Side-chain substitutions in a minibinder against a Myxococcia VOC domain protein

The starting design is a helical minibinder of 79 residues that lays its first two helices, and the loop between them, against a VOC domain-containing protein from Myxococcia. All structures and binding outcomes here are computational predictions, and none has been tested by experiment.

Target sequence: MDGIREALDLPPCCQVGFVVPDLQEAISRYEPLFGGFKIVEYGRIEGARFRGVPSPYEIRMGIGYSGDLELELIEWVSGETPHKEFLEAGRSGLHHLSFNVEDLDGVVERAGRLGYEPIWYHAMADEIKYAYLERASDPLLIELTQRPWSGGNVRTD

Starting binder sequence: MQELVNAVKMMGPMNSEALMFASRKLTSEILGDPDNADEIVGEFFAERGVEDSEDLTDDEREELLEAFLDWAEEKKAAQ

Folding the sequences together gives this model.
């Protein structure tokens, strides 16, 4: 167990992700603390896999910041997704921590040997990917993102 | 190639590095000209009055990227 950090060699966390039942309500709750959030919508997204099954989906997001740390509020709209699963389990709030990595598939492989499963996976391009990793008995998901440009901000689902 | 543009937009604010990555990749994938991508992208931006993409807002960079996609596809179709 103590070897997980070294085996995965994750960079510093770049985003804290929340899943909320009502995006506007969550933004109103957190704007006094963190400042404004930008609402982002992409319509129906295809190509993601939920627990290995193709799962077209739609979410709405509110993107804010605490310094360089991105704060992502996610409202599920449609599709079989981890966000839906989280809400149906009666949960809301802290959903995942996100890490931008150079070789997402390599990290997924190593994490798998440590009991992490990629329950959410999307390769949008060879260079642009994201995944959520789940480990038994741990309510916190670990998000991995891969993108080929720098910058202080990383957003993923 | 709209899917590439959408993917870049989903991965964070459209900063200059994201815009340049996407524009270069569109040049390579649509026009088949990766070696001249910086010049092609630079000329397109200059024609629209953009001297430095860092001077743009994130929304303006997204709009510029969408315009570049349309232009590159039109240029390919004219070949």
């Amino acid at each position: 167990m103590d070897g997980i950090r070294e085996a995965l060699d994750l960079p510093p966390c770049c985003q804290v992700g929340f899943v909320v039942p009502d995006l506007q309500e969550a933004i109103s709750r957190y704007e006094p603390l963190f400042g404004g959030f930008k609402i982002v919508e992409y319509g129906r997204i295809e190509g993601a896999r939920f627990r290995g099954v193709p799962s077209p989906y739609e979410i709405r997001m509110g993107i804010g910041y605490s310094g360089d740390l991105e704060l992502e509020l996610i409202e599920w709209v449609s599709g079989e997704t981890p966000h839906k699963e989280f809400l149906e389990a009666g949960r809301s709030g802290l959903h995942h921590l996100s890490f931008n990595v150079e070789d997402l598939d390599g990290v997924v492989e190593r994490a798998g040997r440590l009991g992490y499963e990629p329950i959410w996976y999307h390769a949008m391009a060879d260079e642009i990917k994201y995944a959520y990793l789940e480990r038994a008995s741990d309510p916190l998901l670990i998000e991995l993102t891969q993108r080929p440009w720098s910058g202080g901000n990383v957003r993923t689902d | 190639m709209q899917e590439l543009v959408n993917a870049v937009k989903m991965m964070g604010p459209m900063n200059s590095e994201a815009l340049m990555f996407a524009s270069r990749k569109l040049t390579s994938e649509i026009l088949g000209d990766p070696d001249n991508a910086d010049e092609i992208v630079g000329e397109f931006f200059a024609e629209r009055g953009v001297e430095d993409s860092e001077d743009l807002t994130d929304d303006e960079r997204e709009e510029l990227l969408e315009a570049f996609l349309d232009w590159a596809e039109e240029k390919k179709a004219a070949q």

On binder helix 1, A7, V8, M10 and M11 cover a largely nonpolar target surface that includes Y42, I45, M124, I128 and W149. In the binder loop, P13 rests on target N153 and N15 hydrogen bonds to the backbone of target S150. On helix 2, E17 also bonds to S150, while A18 and F21 lie against W149. Binder K25 and D59 form salt bridges with target E127 and K38, respectively. Each variant is built from and compared with the working design, the best found up to that point.

The first variant combines A7L, M11L and K25F and is computed to be unfavorable. Both leucines reach target Y130, but L11 gives up the methionine's contacts with target M124 and I128. F25 cannot replace the lysine's salt bridge and only grazes target A125. These losses may outweigh the new packing, and the starting design is kept.

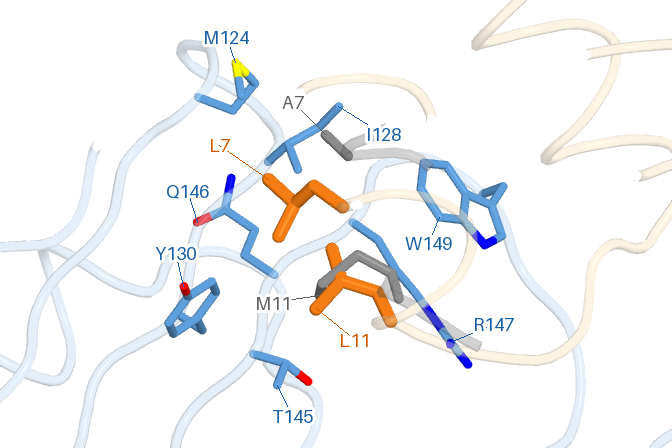
M11L and A7L near target M124, I128, Y130 and W149, with old side chains in gray, new ones in orange and target residues in blue. Throughout, dashed lines are the polar contacts of just the one model drawn; the text counts only contacts that most of the models share.

Pairing V8I with M11L is also computed to be unfavorable. I8 extends to target I128, but binder A7 loses that contact. L11 again gains a backbone hydrogen bond to target R147 and leaves M124, suggesting that leucine cannot match the reach of methionine. Neither substitution is retained.

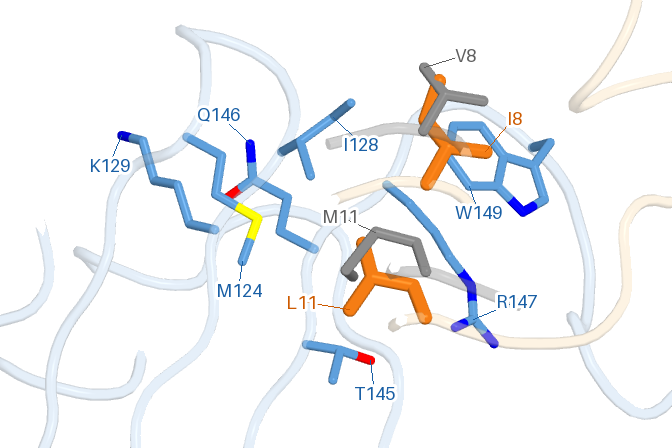
M11L and V8I beside target M124, I128, R147 and W149.

A7E, E17T and K25N together are computed to be strongly unfavorable and are discarded. No reliable binding arrangement emerges. The substitutions put a charge where A7 met nonpolar target M124 and I128, and shorten the side chains that bonded to target S150 and E127. Any of these could be responsible.

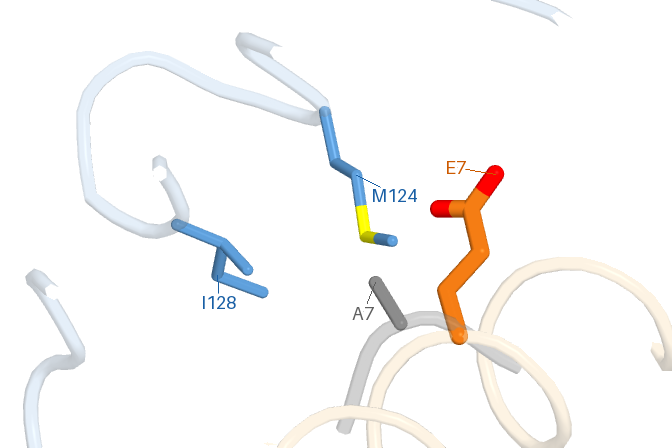
A7E with target M124 and I128.

F21M with E62N is computed to be about neutral. The binder shifts, and M21 keeps the ring's contacts with target P148 and W149 but not E127. On helix 4, E62 only brushed target K38, and N62 has no lasting partner. An aromatic ring thus seems dispensable at binder position 21, although the working design stays unchanged.

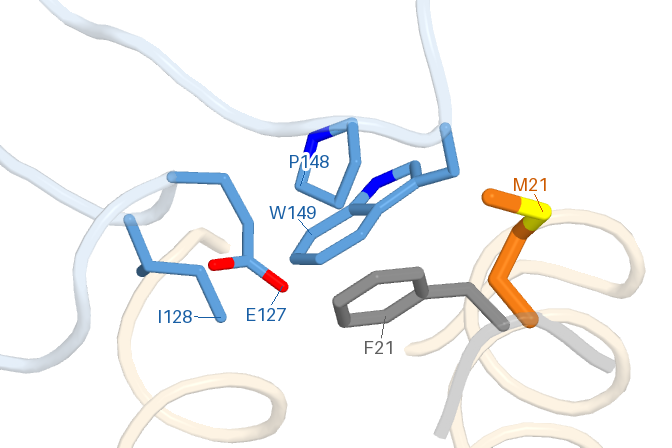
F21M among target E127, I128, P148 and W149.

A18I alone is computed to be strongly unfavorable. The alanine sat against target W149, and with isoleucine the complex has no dependable model. The larger, branched side chain probably does not fit this close approach of helix 2, so alanine stays.

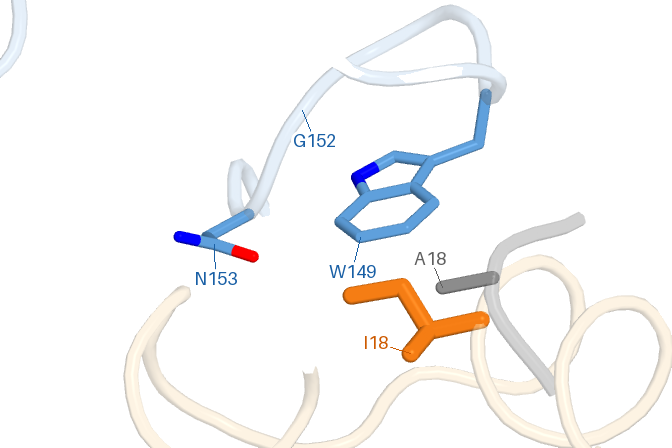
A18I next to target W149, G152 and N153.

For M11R with E17Q, the computed effect is unfavorable. R11 preserves much of the methionine's packing and forms a salt bridge with target E143. However, the binder moves, Q17 rests on target W149, and both it and binder N15 lose their hydrogen bonds to target S150. The new ion pair may not repay those losses and the cost of partly burying a charge. The variant is set aside.

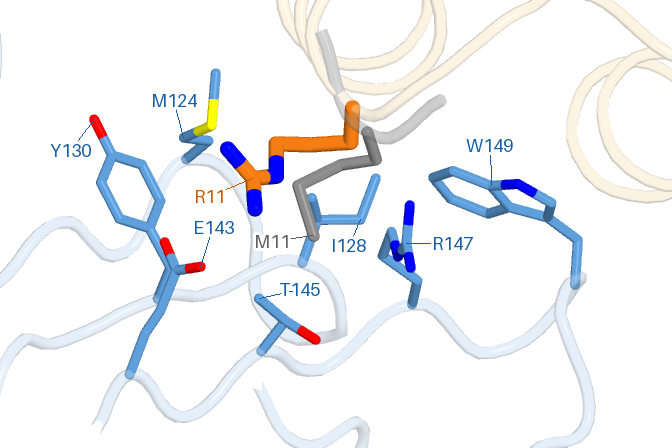
M11R near target M124, Y130, E143 and R147.

V8F and D59F are jointly computed to be strongly unfavorable and are dropped. The model no longer places the binder with confidence. A ring could crowd target W149, which V8 touched, while F59 cannot pair with target K38 as the aspartate did.

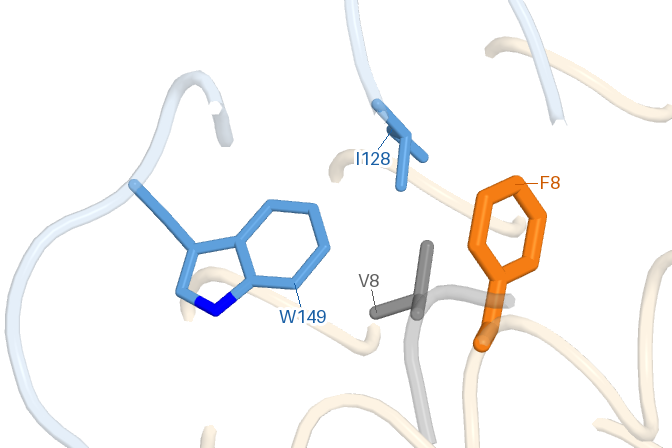
V8F beside target I128 and W149.

The combination of G12Y and A18V is computed to be strongly unfavorable as well. Again there is no trustworthy arrangement to inspect. G12 had no stable target contact, but glycine permits loop conformations that tyrosine resists, and V18 adds bulk beside target W149. Their effects cannot be separated here, and neither is adopted.

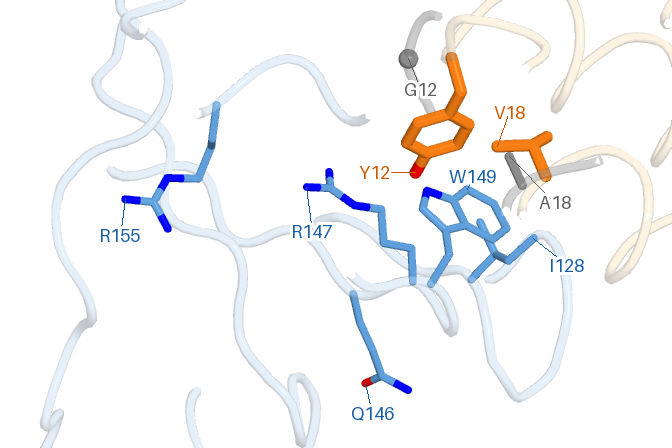
G12Y and A18V near target R147, W149 and R155.

The single substitution A7V is computed to be favorable. Valine keeps the contact with target M124 and exchanges I128 for I45. Binder E3 now engages target I45 and E46, although M10 and M11 lose some packing. A modest increase in nonpolar volume seems to seat the start of helix 1 better. This variant becomes the working design.

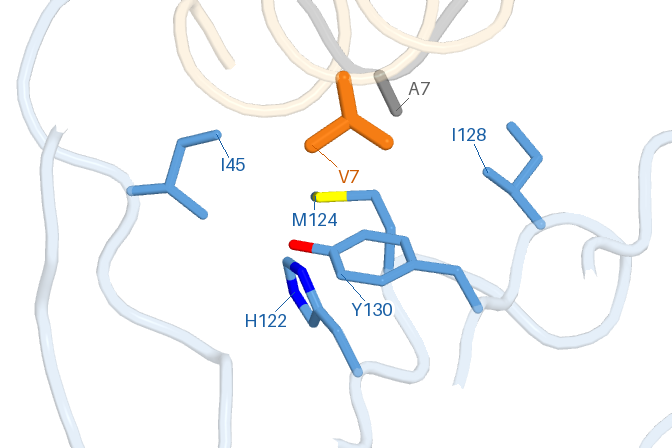
A7V among target I45, H122, M124, I128 and Y130.

Adding E3H, A18V and F21I is computed to be strongly favorable. The binder settles into a different position, with V18 against target P148 instead of W149. I21 leaves W149 too, but holds target E127, I128 and P148. H3 packs on target I45 and E46 without the glutamate's hydrogen bonds, and removes a negative charge near E46. Meanwhile binder V7 gains target H122 and Y130, and N6 gains G43.

The benefit cannot be assigned to any one substitution, and all three are carried forward. A18V also appeared in a strongly unfavorable variant, so its effect may depend on the substitutions around it.

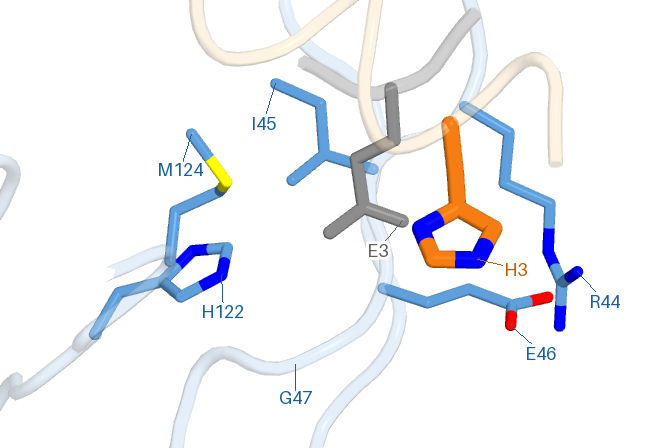
E3H alongside target I45, E46, G47 and H122.

A variant carrying K9H, M11S and P13Q is computed to be strongly unfavorable. H9 still touches target Y42. S11 hydrogen bonds to target Y130 and R147 but loses the methionine's packing on I128 and K129. Q13 keeps the backbone bond to R147 without the proline's contacts on target N153 and R155. The polar bonds appear to be poor compensation for lost packing, and the working design stands.

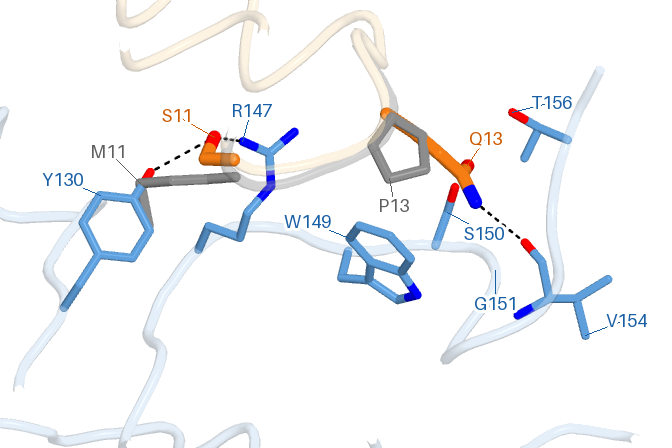
P13Q and M11S near target Y130, R147, W149 and S150.

H3F with I21L is computed to be strongly unfavorable and is not kept. H3 lay on target I45 and E46, and I21 on target E127, I128 and P148, but the variant has no credible docked structure. Both substitutions roughly preserve size, and the earlier contacts do not explain so large an effect.

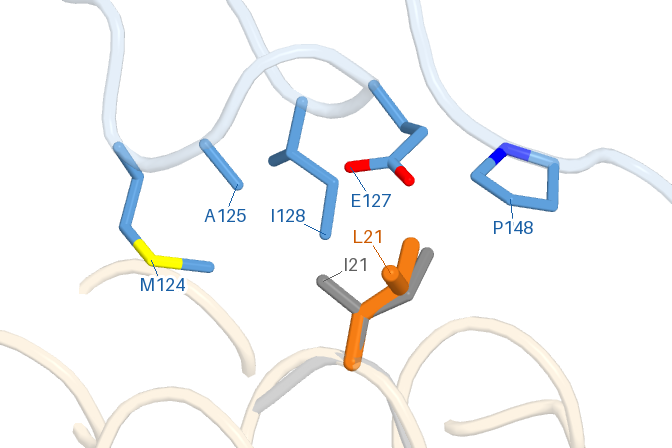
I21L near target E127, I128 and P148, with the variant superimposed on the earlier design's pose.

G42M, on binder helix 3, is computed to be essentially neutral. Neither glycine nor methionine makes a persistent target contact, though binder P13 slips off target N153. A side chain this far from the interface probably has little to contribute, and glycine remains.

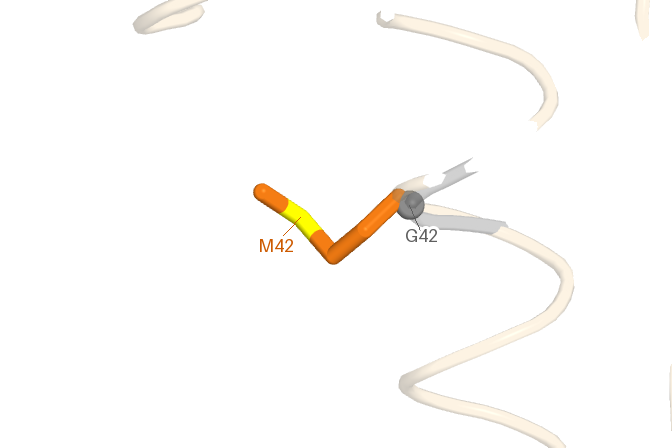
G42M, with no target residue close enough to be drawn.

Together, V7Y, G12V and I21W are computed to be strongly unfavorable. Y7 gains target I128 but loses I45 and H122, while V12 and W21 both pick up target W149. The binder shifts, H3 leaves target I45, and N6 loses its hydrogen bond to the target Y42 backbone. The added bulk seems to pull helix 1 from its seat, and the variant is rejected.

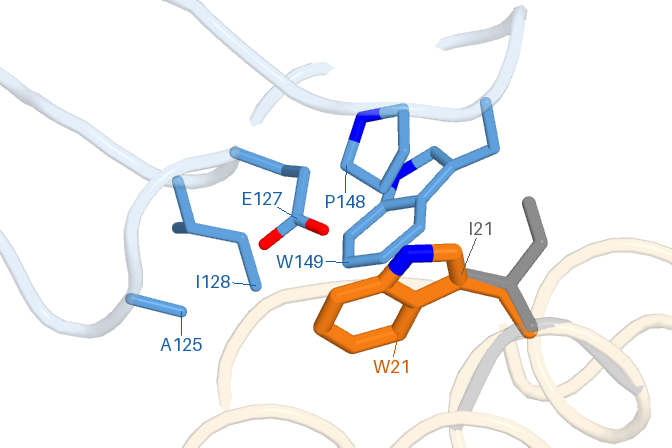
I21W near target E127, I128, P148 and W149, with the old binder superimposed on the new pose.

N6Q, M10Q and M11L give a variant computed to be strongly unfavorable, which is likewise discarded. Its placement on the target is uncertain. N6 bonded to the backbone of target Y42 and R44, a geometry that the longer glutamine may miss. Q10 brings a polar amide to where methionine lay among target Y42, I45, M61 and Y130, and L11 may fit target I128 and Y130 less well.

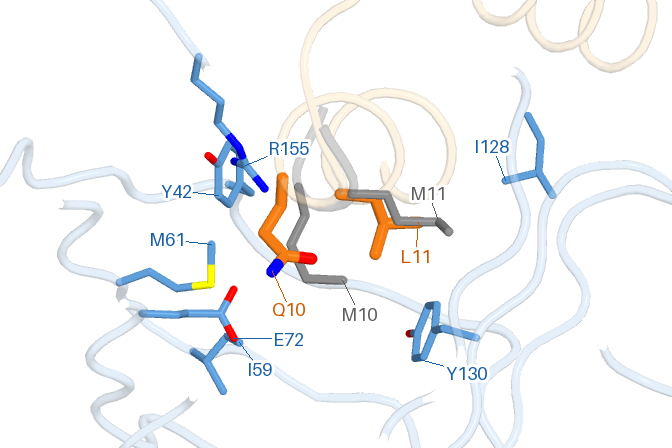
M10Q and M11L near target Y42, M61, I128 and Y130, with the variant superimposed on the earlier design's pose.

L4I with D59Q is computed to be favorable. I4 packs on target M124 just as leucine did. D59 no longer had a steady partner, whereas Q59 packs against target D157 and makes a backbone hydrogen bond with it. Removing a negative charge plausibly eases this approach, though a better fit at position 4 could also contribute. Both substitutions enter the working design.

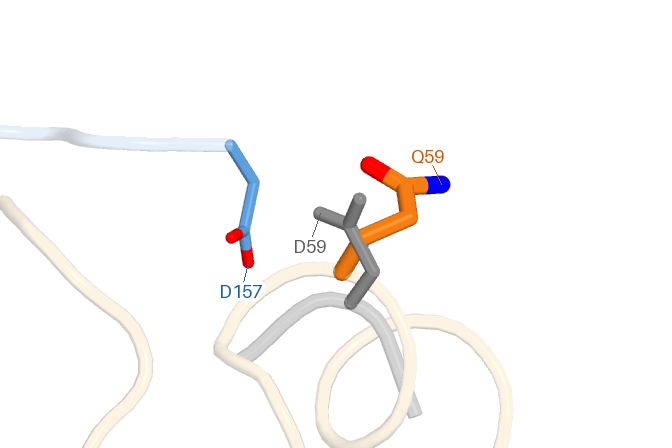
D59Q beside target D157.

On its own, N6Y is computed to be strongly unfavorable. The asparagine packed on target Y42 and G43 and bonded to the backbone of Y42 and R44, while the tyrosine variant finds no convincing binding mode. A bulky ring presumably cannot mimic a small amide so close to the target main chain. Asparagine is retained.

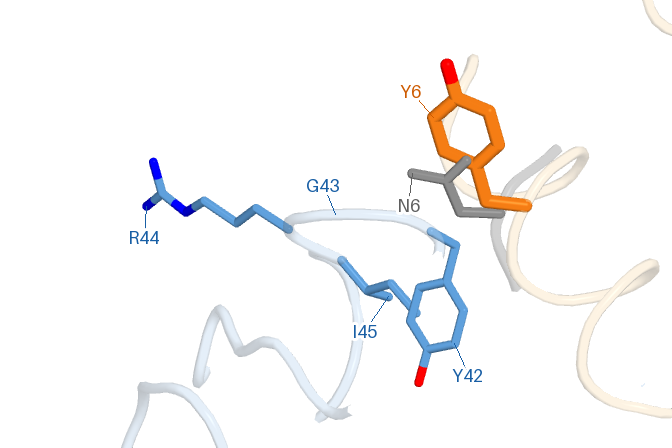
N6Y against target Y42, G43, R44 and I45.

The set V7I, P13H and R24S is computed to be unfavorable. I7 keeps most of the valine's contacts but loses target Y130. H13 gains a hydrogen bond to the target R155 backbone and loses N153, and binder position 24 has no regular partner with either side chain. Binder V8, M10 and M11 each shed some packing, suggesting a looser fit of helix 1. The working design is unchanged.

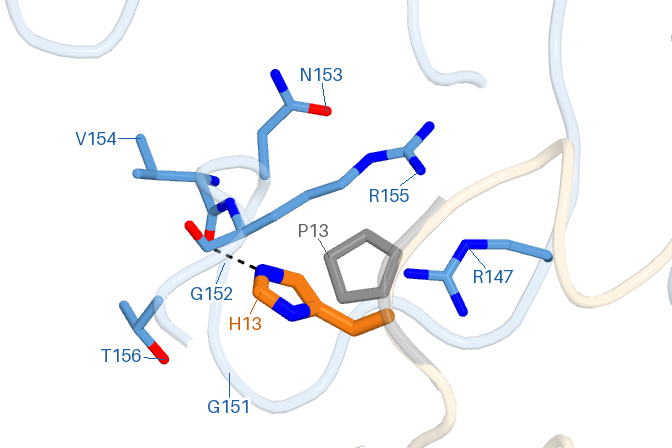
P13H near target R147, N153 and R155.

The best design overall therefore carries E3H, L4I, A7V, A18V, F21I and D59Q. It is computed to be far more favorable than the start, and its interface is modelled with confidence.

Final binder sequence: MQHIVNVVKMMGPMNSEVLMIASRKLTSEILGDPDNADEIVGEFFAERGVEDSEDLTDQEREELLEAFLDWAEEKKAAQ

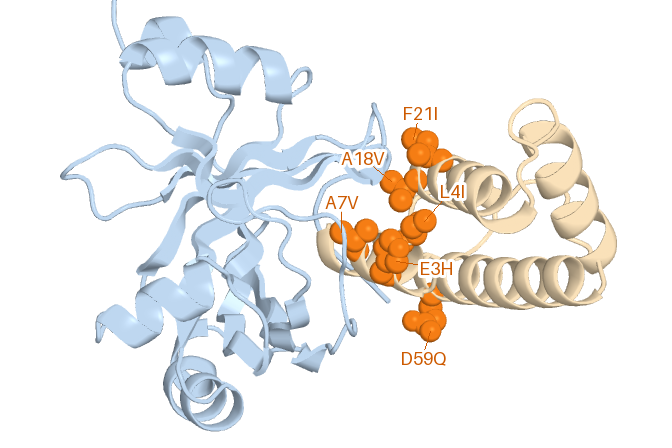
The final complex, with the target in pale blue, the binder in pale orange and side chains that differ from the start as orange spheres.

Against this target, the predictions favor a closely fitted, mostly nonpolar face on binder helix 1. Position 7 suits a compact valine against target I45, H122, M124 and Y130, flanked by I4 on M124 and V8 on I128. Flexible methionines at binder positions 10 and 11 cover the surface from target Y42 and M61 to I128 and Y130. At the edge, position 6 calls for a small amide that can bond to the target backbone at Y42 and R44, with H3 nearby on target I45 and E46.

Beyond that helix, the predictions favor keeping G12 and P13 in the binder loop, and polar N15 and E17 to bond with target S150. They support V18 and I21 against target P148, as a set with H3, and neutral Q59 beside target D157, in company with I4. They argue against tyrosine at position 6 and, at least in the starting arrangement, isoleucine at 18. Combinations that put large rings at 7, 8 or 12, or replace either interface methionine, are also best avoided, since all were computed to be unfavorable, some despite new hydrogen bonds or salt bridges.